Biochemist: The target is a cytosolic fatty-acid binding protein domain from the silkworm Bombyx mori, and the binder is an antibody Fv, numbered sequentially along each chain.

Target: MSFLGKKYTFDRGENFDEFLKLIGLPEDQIQKHFQFKPTTTLIKEGDKYKIITVHNDDTKETVFESGVPFDETIDGGLKLKTTYTVDGNTVTQVIEHPNGNTTFKREYSDTELKVTITAENWDGTAYQYYNA

Starting design: VH: QVQLVQSGAEVKKPGASVKVSCKAFGYTFTKGLIHWVRQAPGQGLEWVGWIVGRNGITRYAQKFQGRVTMTRDTSISTAYMELSRLRSDDTAVYYCARDPTIILGYYLDYWGQGTMVTVSS VL: DIQMTQSPSSVSASVGDRVTIACQASQSISFVLNWYQQRPGKAPQLLIYKATTLHSGVPSRFSGSGSGTDFTLTINSLQPEDFATYYCQQGFDEPLTFGGGTKLEIK

Here is the predicted structure of the unmutated complex.
């Protein structure tokens, strides 16, 4: 409840650079990603939710209904079949791929946002930590 | 250390079928896709389709739908491609290639040595 | 289907030269563009994936750039072993499609 509308600012990651290399993000995009601290806000608008992320002067807004899959458009029109599920203070994003699904688990509290990143067919785990 | 080793060259008559094997070494076979790509003599590269190592789900290029079957045997880390009702324009080198991608797109990081399939009367 | 157009179809150059090869997609493919080297009589080998990322073991004289529809492969300080045909390939959408190839001949 108190986490809705609150701005969370990136603090640190663990093993996140390994995750970015694993998915094959271009090296210059990986370096650019670490130059700026993103902020993120979760808003509830009626029956839907919106995640607003500001990174390197770019704003991305993702509107979703809990449990309803959609084609999420990213970076220049690339489409990912995605489902966000809201359960209390936890928002779980599952991204589908033929070679296995990837999961971003967002755990919101009054002072922190913890993001846990796992993928089928990957032995590692990555984390991102945000402060309110 | 990743290596894909394919079965030997085949000579076939029109109307026959061919089955090419691709044995994987140096990685966990269930952690990737295997694509099949062919190259006619003196020509470029043409994608045939892919198979998921883990669960065997397949996708084929439209022009091969109904003539190609891709399978795999995880116990021996081997993928197979069978092409039926062969015709002379199926003459090509057939490659298998690994795709380790998990989220974004497709790319082919290690290739087999190729299998020449010649279709002639 | 996404058409991939490579240019030039062939190029001759000397050891030590810088060579550029262009690849254009018929629609945006974001950064999902891969480059392969095929030496005569051999299977293709991955050089660069996702437009700019060098594959393991690929010499740093190879580089890639571009996004959207226009992409470039650059070979700095050409070496004798770089004599080969180069292919671009989009991995954005099925069917996967390749450029027509660029044959690099060493003078």

Where is the site?

Structural biologist: It spans a helix carrying target L22 and I23, strands bearing I74, L78 and I95, and loops around P26, H97 and N121. The structures, and every verdict on binding, are computed rather than measured.

Biochemist: Light-chain S30 grazes target D75 and G76. By your estimate, does S30D strengthen, weaken or preserve binding?

Structural biologist: It weakens it greatly, by this estimate. The aspartate only brushes G76, and heavy-chain hydrogen bonds to target H97 and N99 disappear. Repulsion from D75 may unsettle the interface.

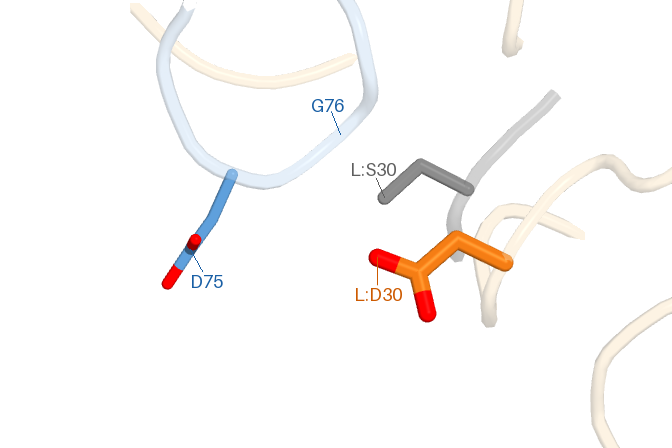
Light-chain S30D near target D75 and G76, with the old side chain gray, the new orange and target residues blue. Throughout, dashed lines are the polar contacts of just the one model drawn; the text follows the consensus of the predictions, so the two can differ.

Biochemist: Heavy-chain G105 hydrogen-bonds through its backbone to target H97, and light-chain K50 bonds to the backbone of target I23. Is G105N with K50R deleterious?

Structural biologist: Yes, severely, in the prediction. No reliable pose emerges, so contacts cannot tell us which mutation is responsible.

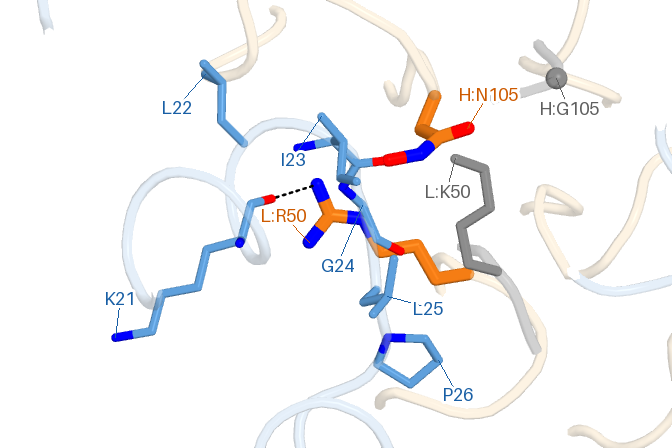
Light-chain K50R and heavy-chain G105N, with target K21 through P26.

Biochemist: Heavy-chain P100 skims target N99, while heavy-chain I103 rests against target I23, I95 and T102. Would P100Y with I103L make binding worse or better?

Structural biologist: Better, as modelled, and this becomes the working design. Y100 still only skims N99, while L103 trades T102 for target L80. Leucine may fit this hydrophobic patch better, though this trial cannot separate the mutations.

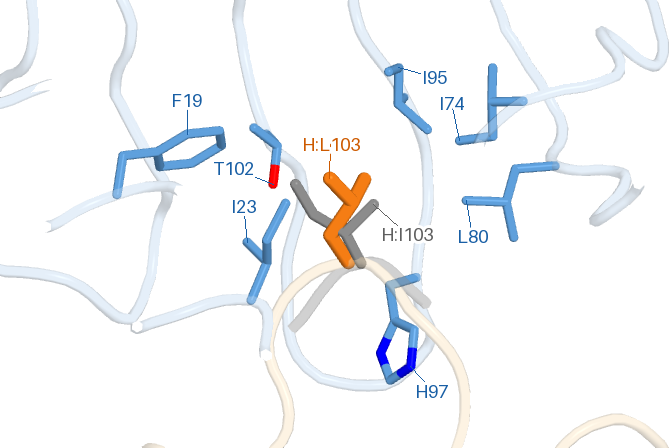
Heavy-chain I103L among target I23, L80, I95 and T102.

Biochemist: Heavy-chain D99 has marginal contact with target N99. Is binding diminished in the D99N variant?

Structural biologist: Yes, predicted binding falls sharply. That marginal contact persists, but nearby heavy-chain residues lose contacts with target H97 and L78. The carboxylate may help hold their loop, CDR-H3, in shape.

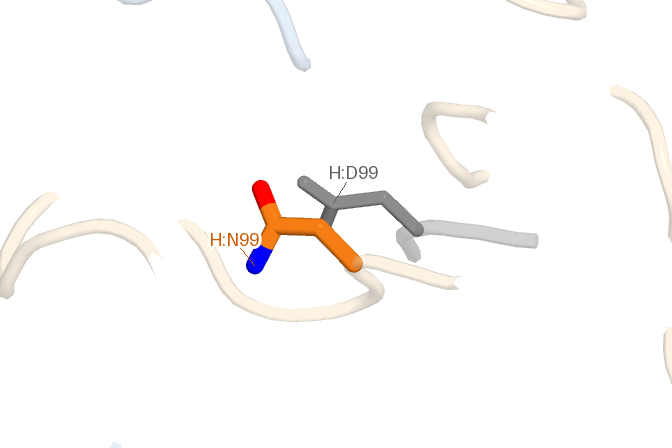
Heavy-chain D99N, with no target residue close enough to draw.

Biochemist: Heavy-chain L33 lies against target P98 and N99. If I order L33M, should I expect better or worse binding?

Structural biologist: Better, by prediction, so it joins the working design. Methionine keeps both partners, perhaps settling more easily because it is flexible. Heavy-chain Y106 gains contact with target H97, and the heavy chain gains one backbone hydrogen bond while losing others.

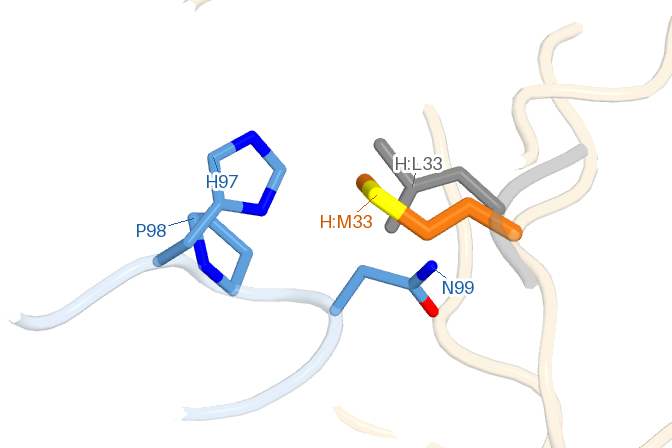
Heavy-chain L33M beside target H97, P98 and N99.

Biochemist: Heavy-chain D99 grazes target N99, and light-chain K50 bonds to target I23 and touches G24. What is your estimate for D99S with K50W?

Structural biologist: Much weaker binding, by this estimate. S99 has no stable target contact, and W50 lies along target G24, L25 and P26 without the hydrogen bond. Losing either that bond or the carboxylate could be responsible.

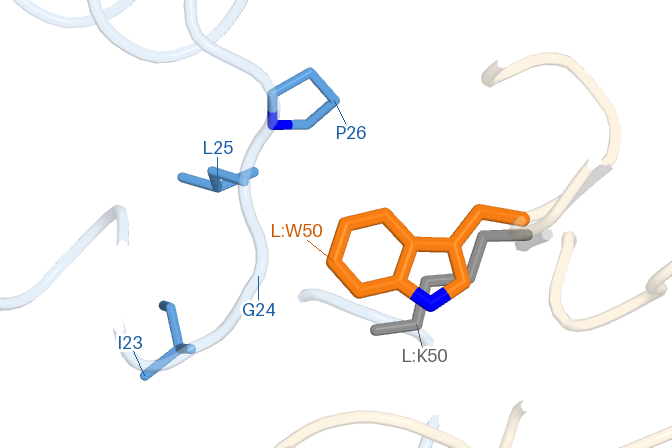
Light-chain K50W near target I23 through P26, with the old binder overlaid on the new pose.

Biochemist: Light-chain S30 now brushes target D75, G76 and L78. Is S30G deleterious?

Structural biologist: No, it is predicted to be advantageous and is carried forward. Glycine only grazes G76, but light-chain F31 gains target D75, and heavy-chain L103 and L104 gain target I74. Removing the side chain may allow a closer fit where aspartate is unwelcome.

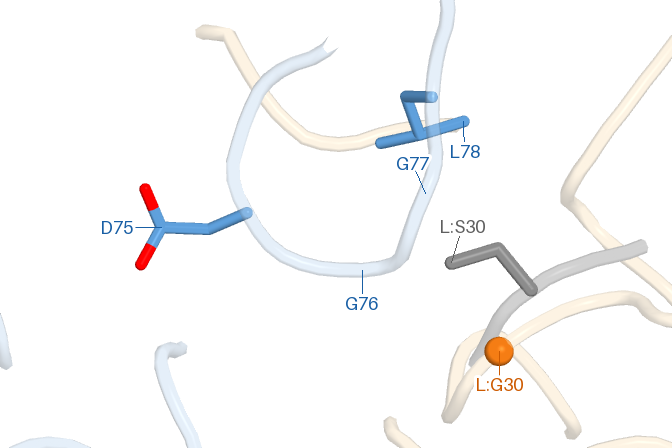
Light-chain S30G beside target D75 through L78.

Biochemist: Heavy-chain Y100 hardly reaches target N99. Would going back with Y100P be worse or better?

Structural biologist: Neither, as modelled, so Y100 stays. Proline lightly touches target N99 and N121. This suggests that heavy-chain I103L supplies the earlier pair's gain.

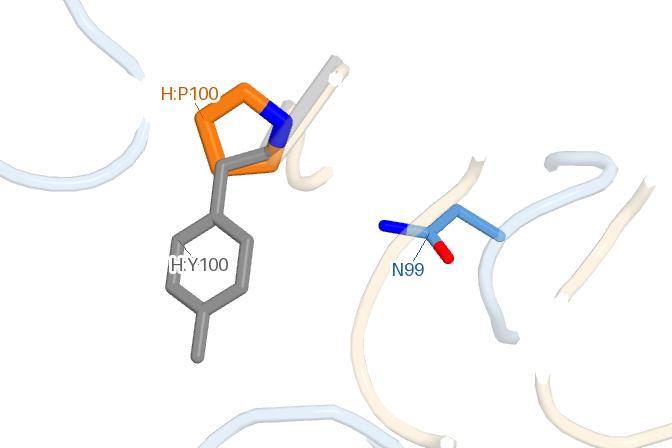
Heavy-chain Y100P near target N99.

Biochemist: Heavy-chain G32 also skims target N99. Does G32A diminish binding?

Structural biologist: No, computed binding is about the same, and we keep glycine. Alanine makes the same glancing contact, so there seems to be room for a methyl group.

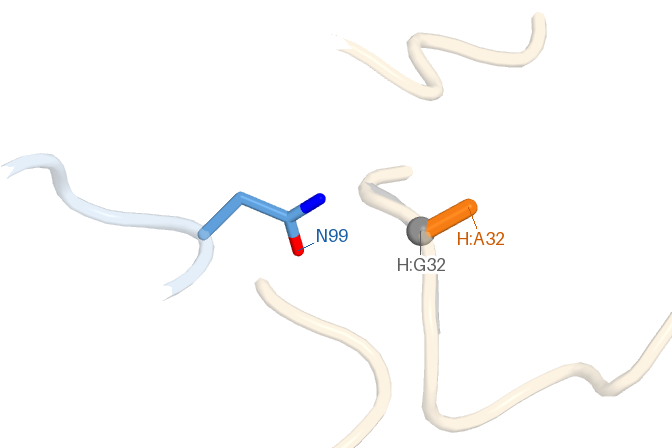
Heavy-chain G32A near target N99.

Biochemist: Heavy-chain L104 nestles against target I23, I74, D75 and L78. If I order L104M, how should it compare with the working design?

Structural biologist: Expect much worse binding. Methionine retains only I23 and L78, and heavy-chain L103 loses I74 too. Leucine's branched shape probably fills this surface better.

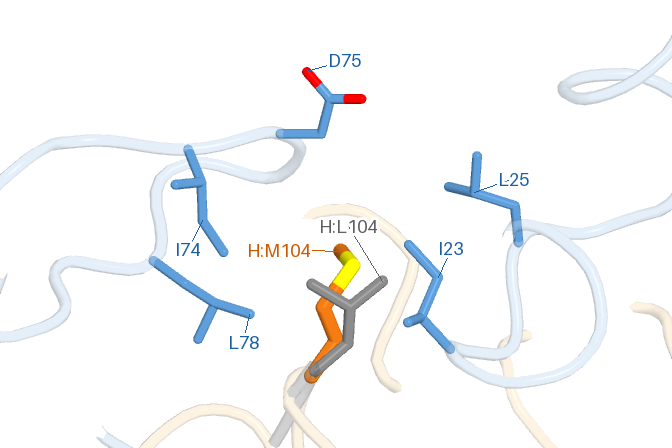
Heavy-chain L104M among target I23, I74, D75 and L78.

Biochemist: Heavy-chain K31 makes a backbone hydrogen bond to target N99, touches N121 and forms a salt bridge with D123. Heavy-chain Y100 grazes target N99. Does K31T with Y100V strengthen, weaken or preserve binding?

Structural biologist: It weakens it, by this estimate. T31 keeps only the backbone bond, while V100 still grazes N99. Losing lysine's other contacts may matter, but neither mutation is isolated.

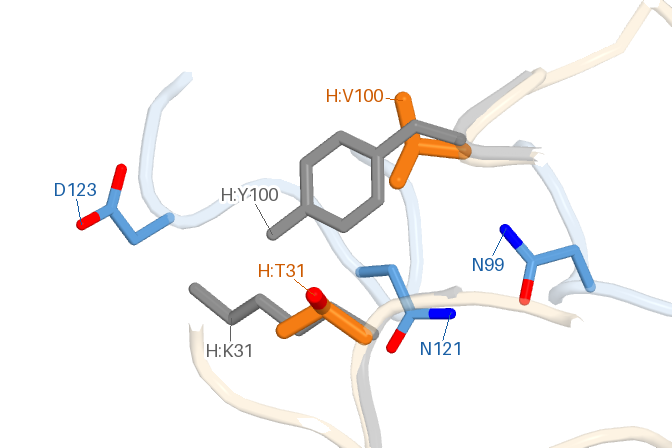
Heavy-chain K31T and Y100V with target N99, N121 and D123.

Biochemist: Heavy-chain L103 contacts target I23, I74 and I95. Is the reversal, L103I, deleterious?

Structural biologist: Yes, strongly so in the prediction. Isoleucine keeps I23 but exchanges the others for target F19 and T102. The residues are isomers, so the position of the branch probably decides the fit.

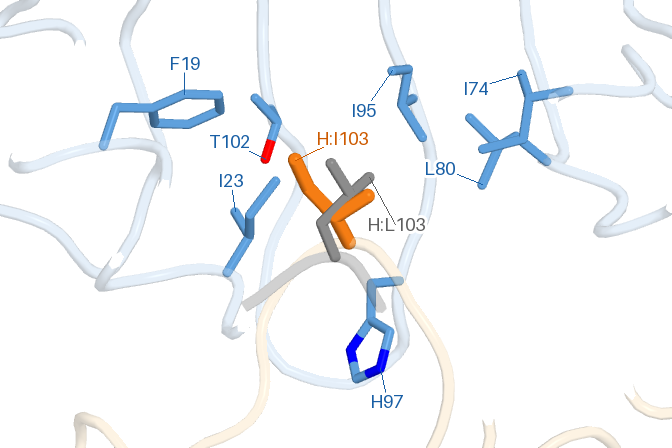
Heavy-chain L103I among target F19, I23, I74, I95 and T102.

Biochemist: Heavy-chain G32 brushes target N99, and light-chain F31 spans target L25, P26, D75 and G76. Would G32Y with F31M make binding worse or better?

Structural biologist: Far worse, as modelled. Y32 still only brushes N99, and M31 replaces the ring's packing with a backbone hydrogen bond to G76. The lost ring is a plausible cause, though tyrosine's bulk could contribute.

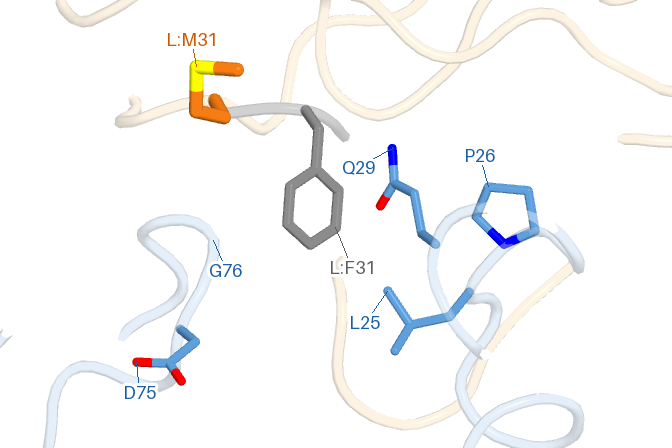
Light-chain F31M near target L25, P26, D75 and G76.

Biochemist: Returning to heavy-chain K31, with its contacts to target N99, N121 and D123, is binding diminished by K31N?

Structural biologist: No, it is predicted to be about the same, and K31 stays. Asparagine lies against N121 and makes backbone hydrogen bonds to it and N99. The D123 salt bridge appears dispensable, at least when N121 remains engaged.

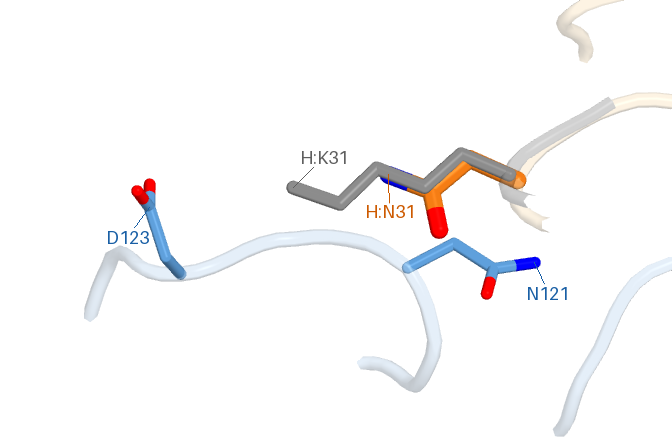
Heavy-chain K31N beside target N121 and D123.

Biochemist: Heavy-chain I102 sits against target L22, I23 and W122. Is I102G worth ordering?

Structural biologist: No, predicted binding drops steeply. Glycine makes a backbone hydrogen bond to target H97, but the packing vanishes, and heavy-chain T101 and G105 lose their H97 contacts. It likely leaves a cavity and a looser loop.

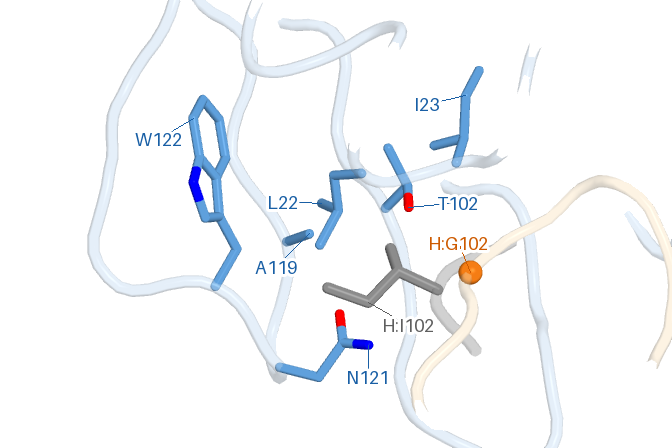
Heavy-chain I102G near target L22, I23 and W122.

Biochemist: Heavy-chain G32 skims target N99, and heavy-chain L108 has no consistent target contact. What is your estimate for G32A with L108F?

Structural biologist: Binding is preserved, by this estimate, and the working design stands. A32 still skims N99 and F108 finds no steady partner, so both seem peripheral.

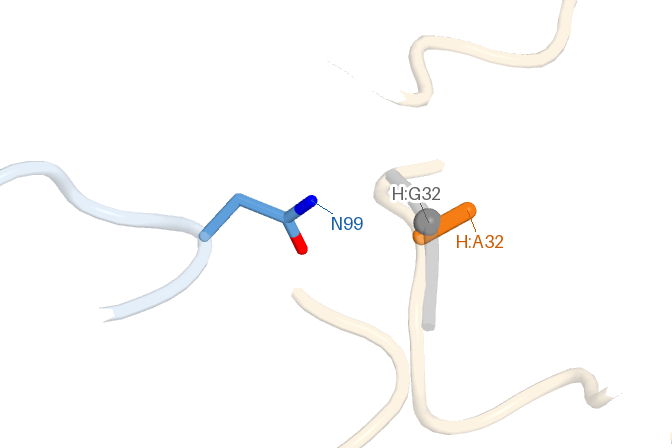
Heavy-chain G32A beside target N99.

Biochemist: Is heavy-chain L108F deleterious alone, given that the leucine makes no lasting target contact?

Structural biologist: No, it is computed to be neutral and is not adopted. Phenylalanine likewise makes no lasting contact, which probably explains the tolerance.

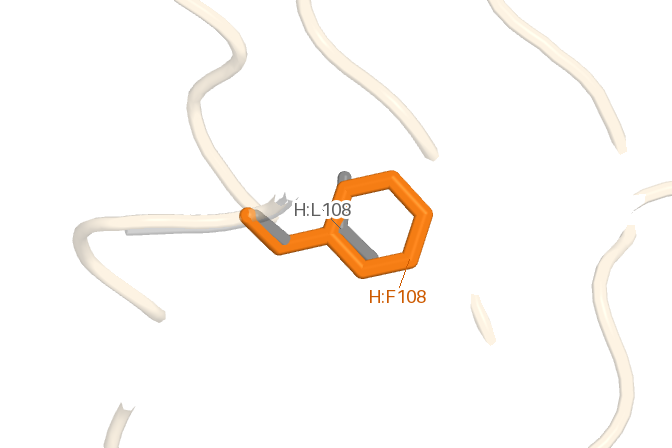
Heavy-chain L108F, with no target residue close enough to draw.

Biochemist: Which design ranks best overall?

Structural biologist: The one carrying heavy-chain L33M, P100Y and I103L with light-chain S30G. Its predicted binding is far better than the starting design's, and its interface is modelled with confidence.

Final design: VH: QVQLVQSGAEVKKPGASVKVSCKAFGYTFTKGMIHWVRQAPGQGLEWVGWIVGRNGITRYAQKFQGRVTMTRDTSISTAYMELSRLRSDDTAVYYCARDYTILLGYYLDYWGQGTMVTVSS VL: DIQMTQSPSSVSASVGDRVTIACQASQSIGFVLNWYQQRPGKAPQLLIYKATTLHSGVPSRFSGSGSGTDFTLTINSLQPEDFATYYCQQGFDEPLTFGGGTKLEIK

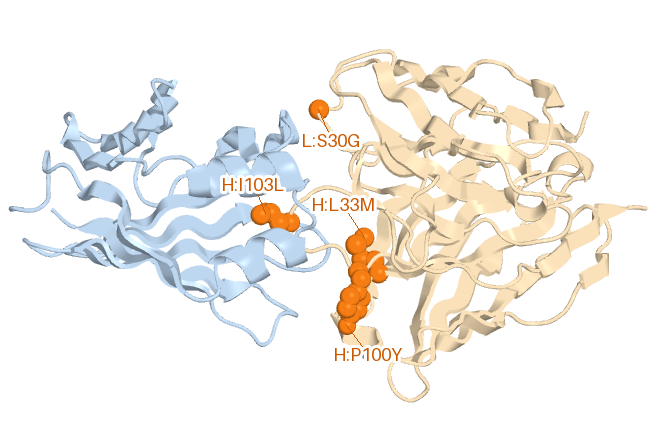
The final complex, with the target pale blue, the binder pale orange and side chains that differ from the start as orange spheres.

Biochemist: So what does this target want from a binder?

Structural biologist: The predictions favor precisely shaped hydrophobic side chains in CDR-H3: heavy-chain I102, L103 and L104, gathered around target I23 and reaching the neighboring strands. Along the target's H97 to N99 loop, they favor heavy-chain M33, with backbone hydrogen bonds from heavy-chain T101 and G105. Heavy-chain D99 is best kept despite its scant contact. Heavy-chain position 31 accepts lysine or asparagine, 32 accepts alanine, 100 proline and 108 phenylalanine.

In the light chain, they favor glycine at 30 and, on the weaker evidence of paired mutations, keeping F31 and K50. They argue against aspartate beside target D75, removing the side chain of heavy-chain I102, and even conservative swaps such as heavy-chain L103I or L104M.